Client: Which surface of the target does this nanobody cover?

Consultant: Mainly a helix of an MmeI-like N-terminal domain-containing protein from Pseudomonadota, along with neighboring loop and strand residues. The patch is acidic at one end and hydrophobic at the other. All structures and outcomes here are predictions, so experiments could disagree.

Client: Here is the target: MNISQVEEKIKALGDTIDKVEFIFSLLECYGKPKASITRLKMVGRGSYNLAKKEGEVLWKKQVYYKSTVSDKLLSTIDEMKHSESAKKHQPRFIIAVNDTQLVAIDTLNS

And the starting nanobody, numbered sequentially rather than by an antibody scheme: QVQLVESGGGLVQAGGSLRLSCAASGSFDGAINVGWYRQAPGKQRELVAVIFATGYTKYADSVEGRSTISSDNAKNTVYLQLSSLKPEDTAVYYCNAVYAILRGLFSVDPYWGQGTQVTVSS

Co-folded model of the target and the binder:
Amino acid sequence: MNISQVEEKIKALGDTIDKVEFIFSLLECYGKPKASITRLKMVGRGSYNLAKKEGEVLWKKQVYYKSTVSDKLLSTIDEMKHSESAKKHQPRFIIAVNDTQLVAIDTLNS
Amino acid sequence: QVQLVESGGGLVQAGGSLRLSCAASGSFDGAINVGWYRQAPGKQRELVAVIFATGYTKYADSVEGRSTISSDNAKNTVYLQLSSLKPEDTAVYYCNAVYAILRGLFSVDPYWGQGTQVTVSS
Repeated sequence: MNISQVEEKIKALGDTIDKVEFIFSLLECYGKPKASITRLKMVGRGSYNLAKKEGEVLWKKQVYYKSTVSDKLLSTIDEMKHSESAKKHQPRFIIAVNDTQLVAIDTLNS
Repeated sequence: QVQLVESGGGLVQAGGSLRLSCAASGSFDGAINVGWYRQAPGKQRELVAVIFATGYTKYADSVEGRSTISSDNAKNTVYLQLSSLKPEDTAVYYCNAVYAILRGLFSVDPYWGQGTQVTVSS
């Protein structure tokens, strides 16, 4: 249910240096509108990004994203899945990355 | 599957320039980022430059100001222009591309080229 689905989705990355730009590029490749991505990058009122911490993305009904360190990847994704933020905003995808790996959960496929 | 083929390496004198090319067998459509890495003998592989799907570019400090990464969508090719070359730039240069998997799940698929040798003589 939780950990085995997460481990199946782990894939190796190249040395991806800019974790902040990574999520916006991923969303653009998935066909999300550039205008929405621009609003995710905004700070303050009018931003689509509901995350409280710099470098995180929480887009209602769409995605919840964090970067972390190499040995915290699985614990981070598990905390995100069970967080109040995920319960409240219902992101379809929950994504965590470190310097070399990505893990994702599709919250509609359990 | 995608195959990445590097070219443009060779022997060059210090102070000279080279343009490295990375051609994708299909296209770079769906690539989140495309990067150039290098590895000198006895050293770890290190980032040289990366270009993201958004157009954002980033350079290692060691080549900033004397390198430019760019893409040519018509040719399915990403370029690394190196200038003011130094003997310390001698390495095998590798192309890396990270693709998004477009099947309803946010996931990625990384690919590496075979590398091209750059040798800078004094």

Is the binder substitution F52→Q an upgrade or a downgrade?

Consultant: A predicted downgrade. In CDR2, F52 rests against the target's D18, E21 and S25. The glutamine mutant has no reliable pose, suggesting that a polar amide cannot replace the ring's packing.

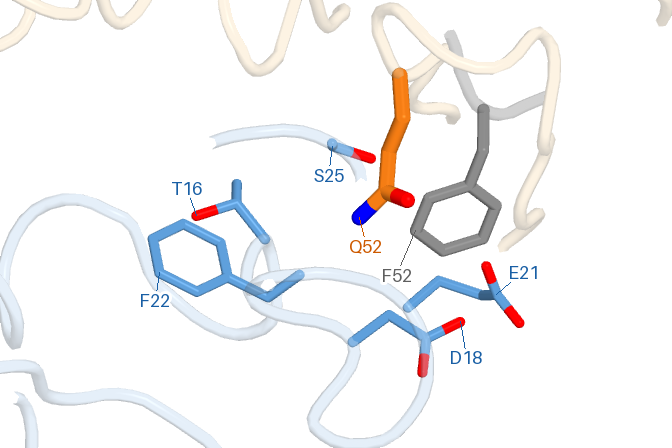
F52→Q, old side chain gray and new orange, with target T16, D18, E21, F22 and S25 in blue. In every panel, a dashed line is a polar contact in that particular model; the description keeps to bonds found in a majority of the models.

Client: How would L105→G change the interaction?

Consultant: It is expected to strengthen it, making this mutant the baseline. L105 in CDR3 touches target F93 and D106, whereas glycine keeps no consistent contact. That doesn't explain the gain, though added flexibility may help the loop settle.

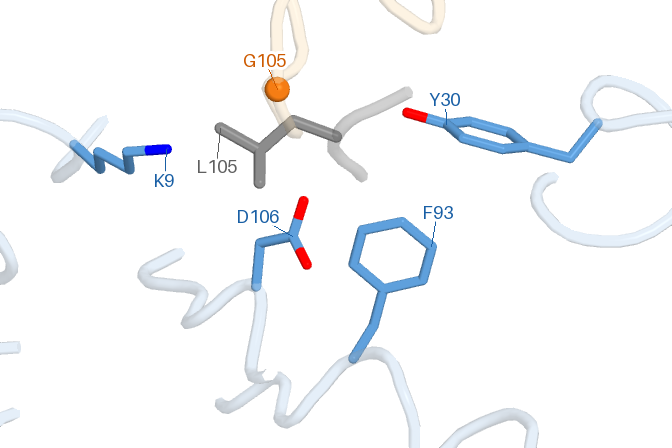
L105→G with target K9, Y30, F93 and D106.

Client: Does K58→Y outperform that baseline?

Consultant: No, it is predicted to underperform badly. K58 in CDR2 only grazes target D18, yet tyrosine leaves the binder without a dependable placement. Losing a positive charge beside that acidic residue may be why.

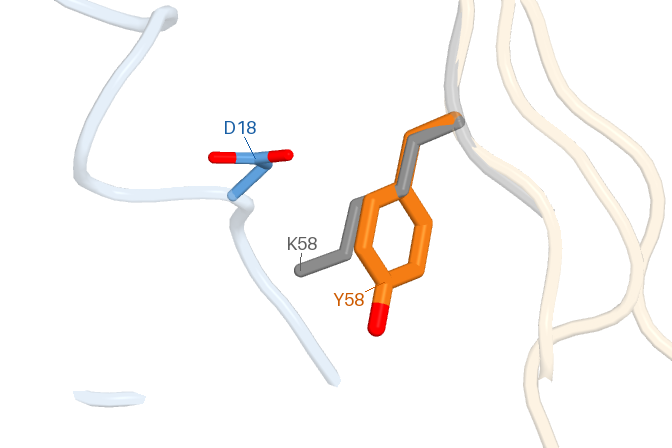
K58→Y laid onto the earlier pose, near target D18.

Client: Tell me whether F52→I leaves binding better or worse.

Consultant: Far worse, as modelled. The ring's contacts with target D18, E21 and S25 give way to an uncertain pose. Isoleucine is hydrophobic too, so the flat aromatic shape probably matters.

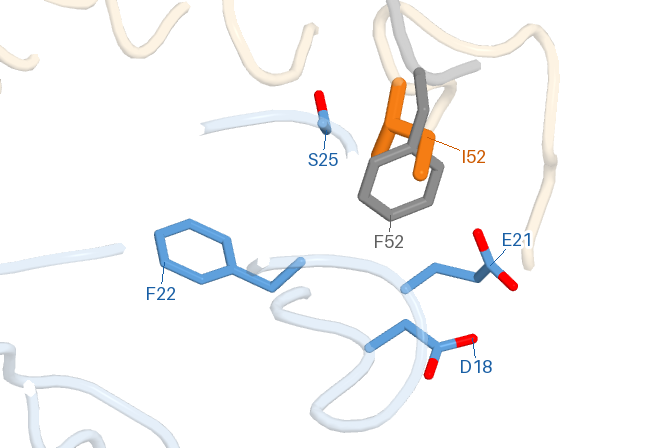
F52→I with target D18, E21, F22 and S25.

Client: Can you tell me whether A100→R damages the interface?

Consultant: Yes, predicted binding suffers greatly. A100 in CDR3 sits against target Y30, and the mutant finds no convincing fit. Arginine may be too bulky there.

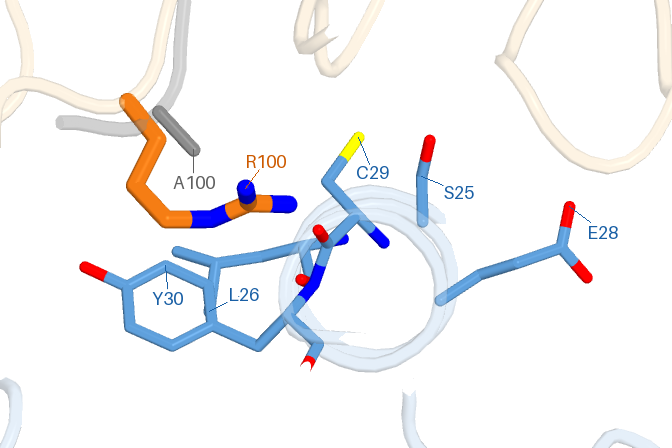
A100→R laid onto the earlier pose, with target L26, C29 and Y30.

Client: So if I introduce Y56→V, does binding go down?

Consultant: No, predicted binding goes up, and V56 joins G105 in the baseline. Both side chains at this CDR2 position lean on target E21, while the binder's framework Y37 gains contact with target D15. Perhaps the smaller residue lets the nanobody sit closer.

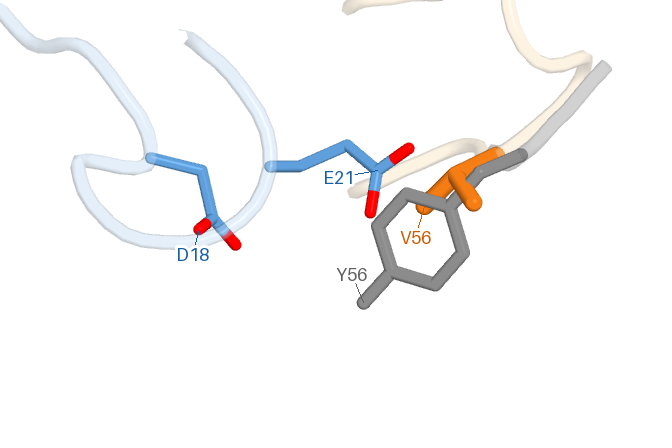
Y56→V with target D18 and E21.

Client: Is T54→S a step up or down?

Consultant: A step down, by prediction. T54 in CDR2 hydrogen-bonds to target E21 and nestles against E21, F24 and S25. Serine keeps the bond but loses the packing, and binder A53 loses its backbone hydrogen bond to target S25. Threonine's methyl group seems to help seat the loop.

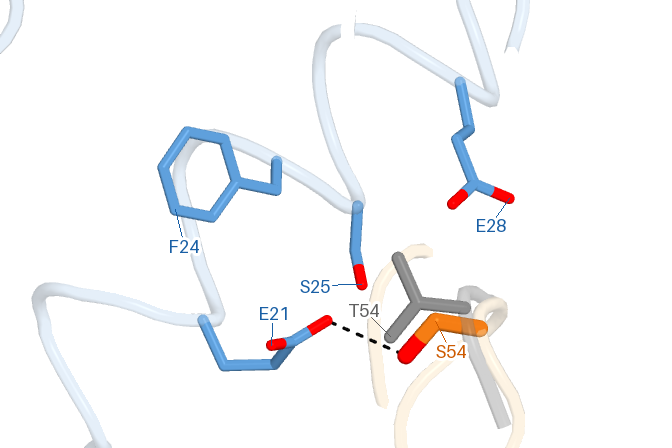
T54→S with target E21, F24, S25 and E28.

Client: What would F52→K do to the interaction?

Consultant: It is expected to weaken it sharply. F52 now lies against target D18, E21, F22 and S25, while lysine yields no trustworthy pose. Even beside two acidic residues, positive charge apparently cannot stand in for the ring.

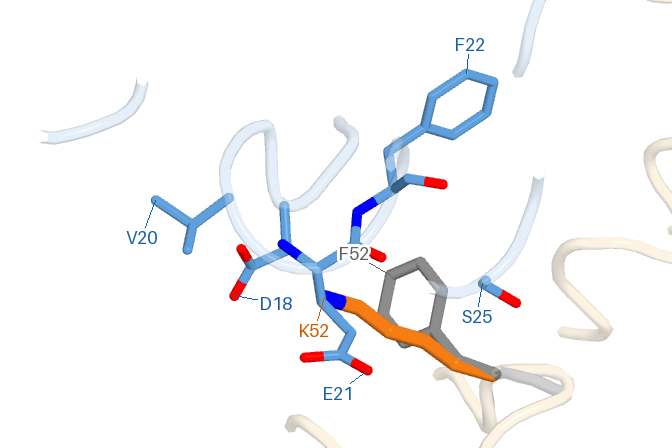
F52→K laid onto the earlier pose, with target D18, E21, F22 and S25.

Client: Is it fair to say V56→E beats the baseline?

Consultant: No, its computed binding falls far short. V56 touches target E21, and with glutamate the binder's placement becomes uncertain. Repulsion between the two carboxylates is a plausible cause.

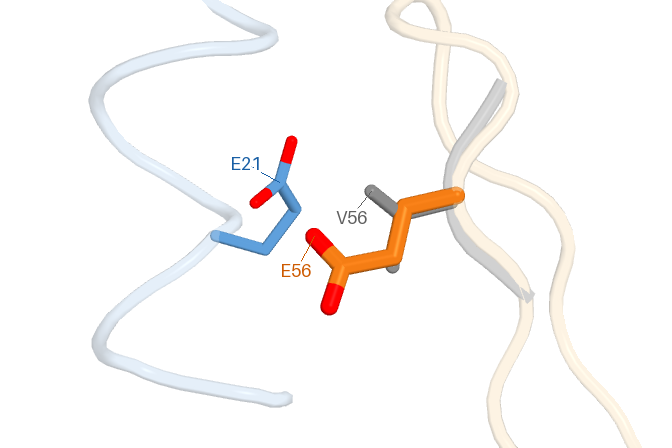
V56→E laid onto the earlier pose, beside target E21.

Client: Is binding better or worse with T54→V?

Consultant: Much worse in the prediction, with no clear pose. Valine matches threonine's shape but lacks the hydroxyl for bonding to target E21. Taken with the serine mutant, this suggests the position needs both hydroxyl and methyl.

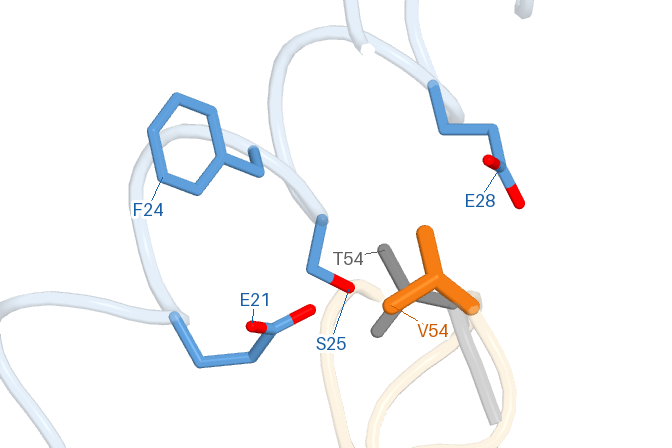
T54→V laid onto the earlier pose, with target E21, F24 and S25.

Client: Does S107→I harm the interface?

Consultant: Yes, binding is expected to suffer. This CDR3 position keeps its backbone hydrogen bond to target Y30, but neighboring binder V108 loses contact with target L13. The larger, branched side chain may nudge the loop aside.

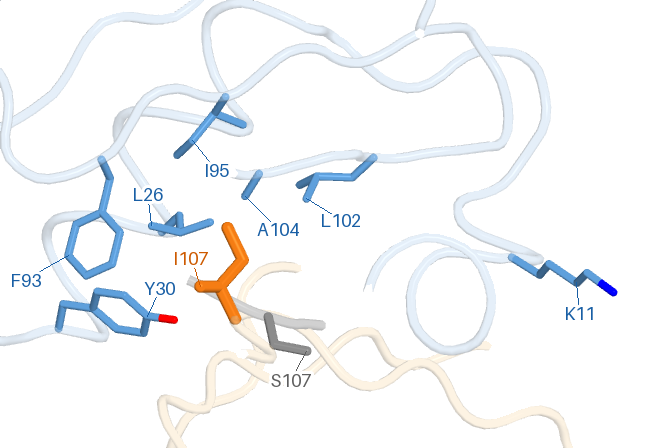
S107→I with target L26, Y30, F93 and I95.

Client: If I introduce V108→D, does binding drop?

Consultant: Yes, predicted binding drops steeply. V108 in CDR3 tucks against the target's K11, L13 and L102, and the mutant cannot be placed reliably. Burying a charge against two leucines is probably costly.

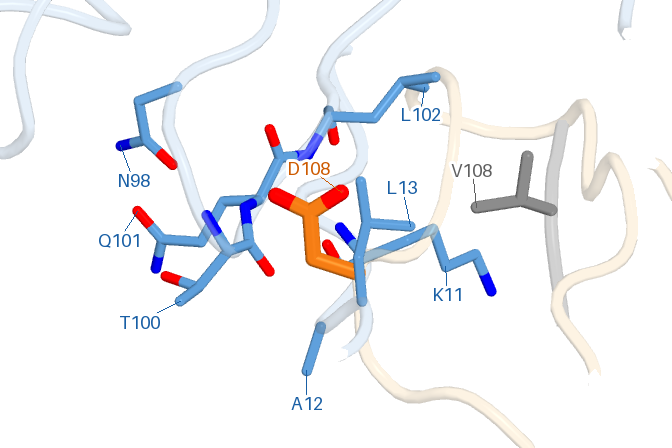
V108→D laid onto the earlier pose, with target K11, L13 and L102.

Client: Is I32→V an upgrade or a downgrade?

Consultant: A modelled upgrade, so V32 enters the baseline. In CDR1, either residue meets target F22, S25, L26 and C29, with a backbone hydrogen bond to S25. Elsewhere, binder V108 loses touch with target K11. These contacts leave the gain unexplained.

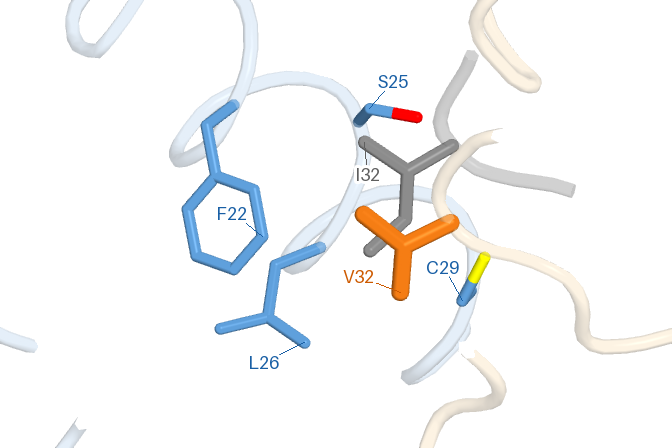
I32→V with target F22, S25, L26 and C29.

Client: How would A31→V affect the interaction?

Consultant: It is predicted to weaken it. Both residues merely brush target C29 from CDR1, but binder V108 loses contact with target L102. The extra bulk may act indirectly, by altering how the binder sits.

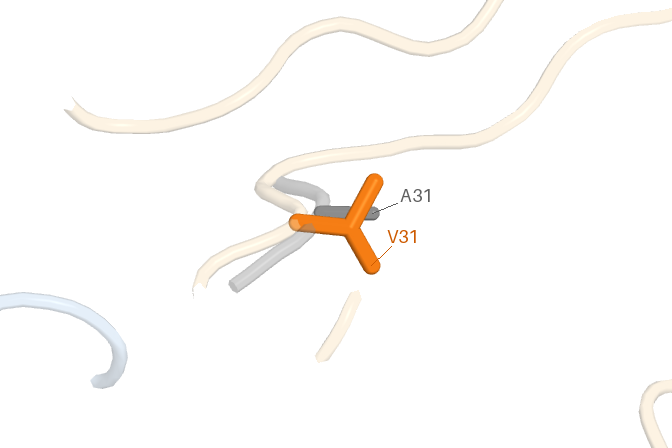
A31→V, with no target residue close enough to draw.

Client: Does G30→S outperform the baseline?

Consultant: No, its modelled binding is far poorer. G30 in CDR1 skims target C29, while serine makes no lasting contact and the pose shifts. Binder V32 and A53 lose their backbone hydrogen bonds to target S25, and V32 parts from target C29. The loop may need a backbone shape that glycine adopts more easily.

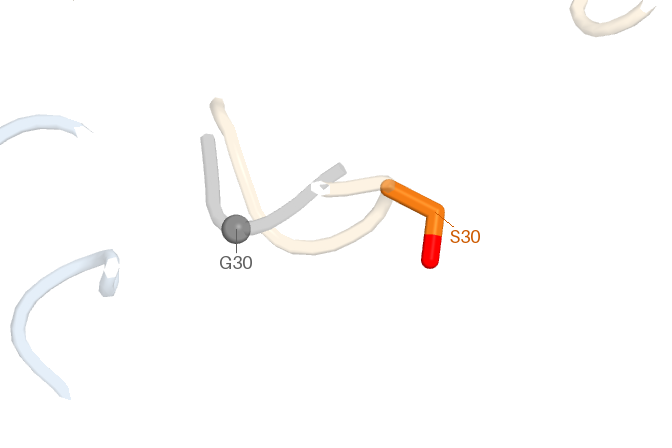
G30→S, the old binder laid onto the new pose, with no target residue close enough to draw.

Client: Tell me whether A100→Y binds better or worse.

Consultant: Worse, according to the prediction. Alanine touches only target Y30, and tyrosine also reaches L26 and C29. However, binder I101, G105 and S107 all lose their backbone hydrogen bonds to target Y30. As with arginine, bulk seems to disturb the fit of CDR3.

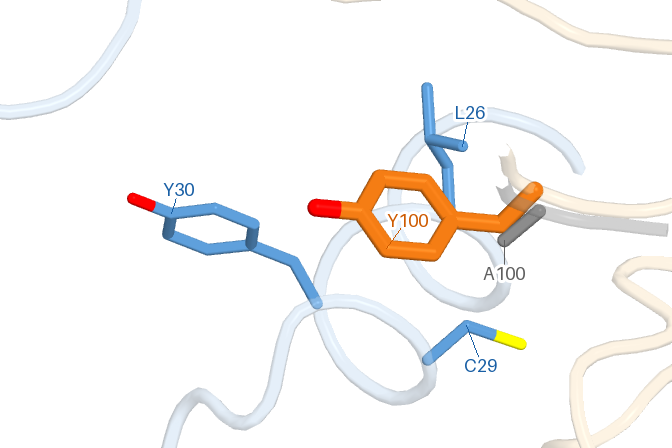
A100→Y with target L26, C29 and Y30.

Client: Which design comes out best overall?

Consultant: The one combining L105→G, Y56→V and I32→V. It is predicted to bind far better than the start, with moderate confidence in its interface.

Its sequence is: QVQLVESGGGLVQAGGSLRLSCAASGSFDGAVNVGWYRQAPGKQRELVAVIFATGVTKYADSVEGRSTISSDNAKNTVYLQLSSLKPEDTAVYYCNAVYAILRGGFSVDPYWGQGTQVTVSS

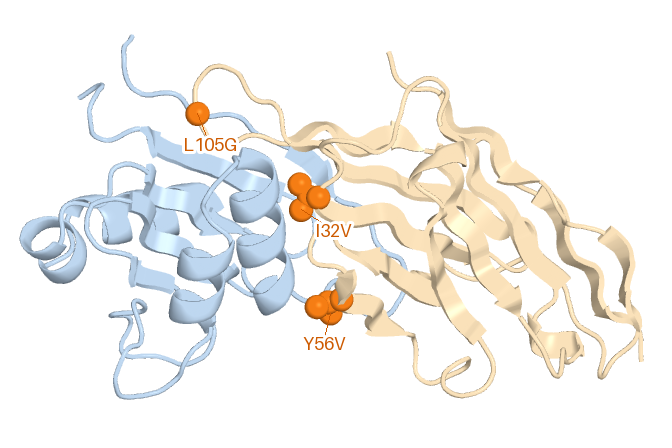
The whole final complex, target pale blue and binder pale orange, with side chains that differ from the start as orange spheres.

Client: So what does this target want from a binder?

Consultant: At the acidic end, the predictions favor a CDR2 with an aromatic ring at 52, threonine at 54 for both packing and hydrogen bonding, and a compact, uncharged valine at 56. They also favor lysine at 58, which forms a salt bridge with target D18 in the final model. Along the helix, they prefer valine at binder position 32, preceded by small G30 and A31.

At the hydrophobic end, they favor small A100 and G105 in a CDR3 whose backbone hydrogen-bonds to target Y30 through I101, G105 and S107. Binder F106, never varied here, covers target L26, L27, Y30, F93 and I95, while nonpolar V108 meets target L102.

They disfavor acidic residues at binder positions 56 and 108, added bulk at 30, 31, 100 and 107, and new packing that comes at the expense of backbone hydrogen bonds.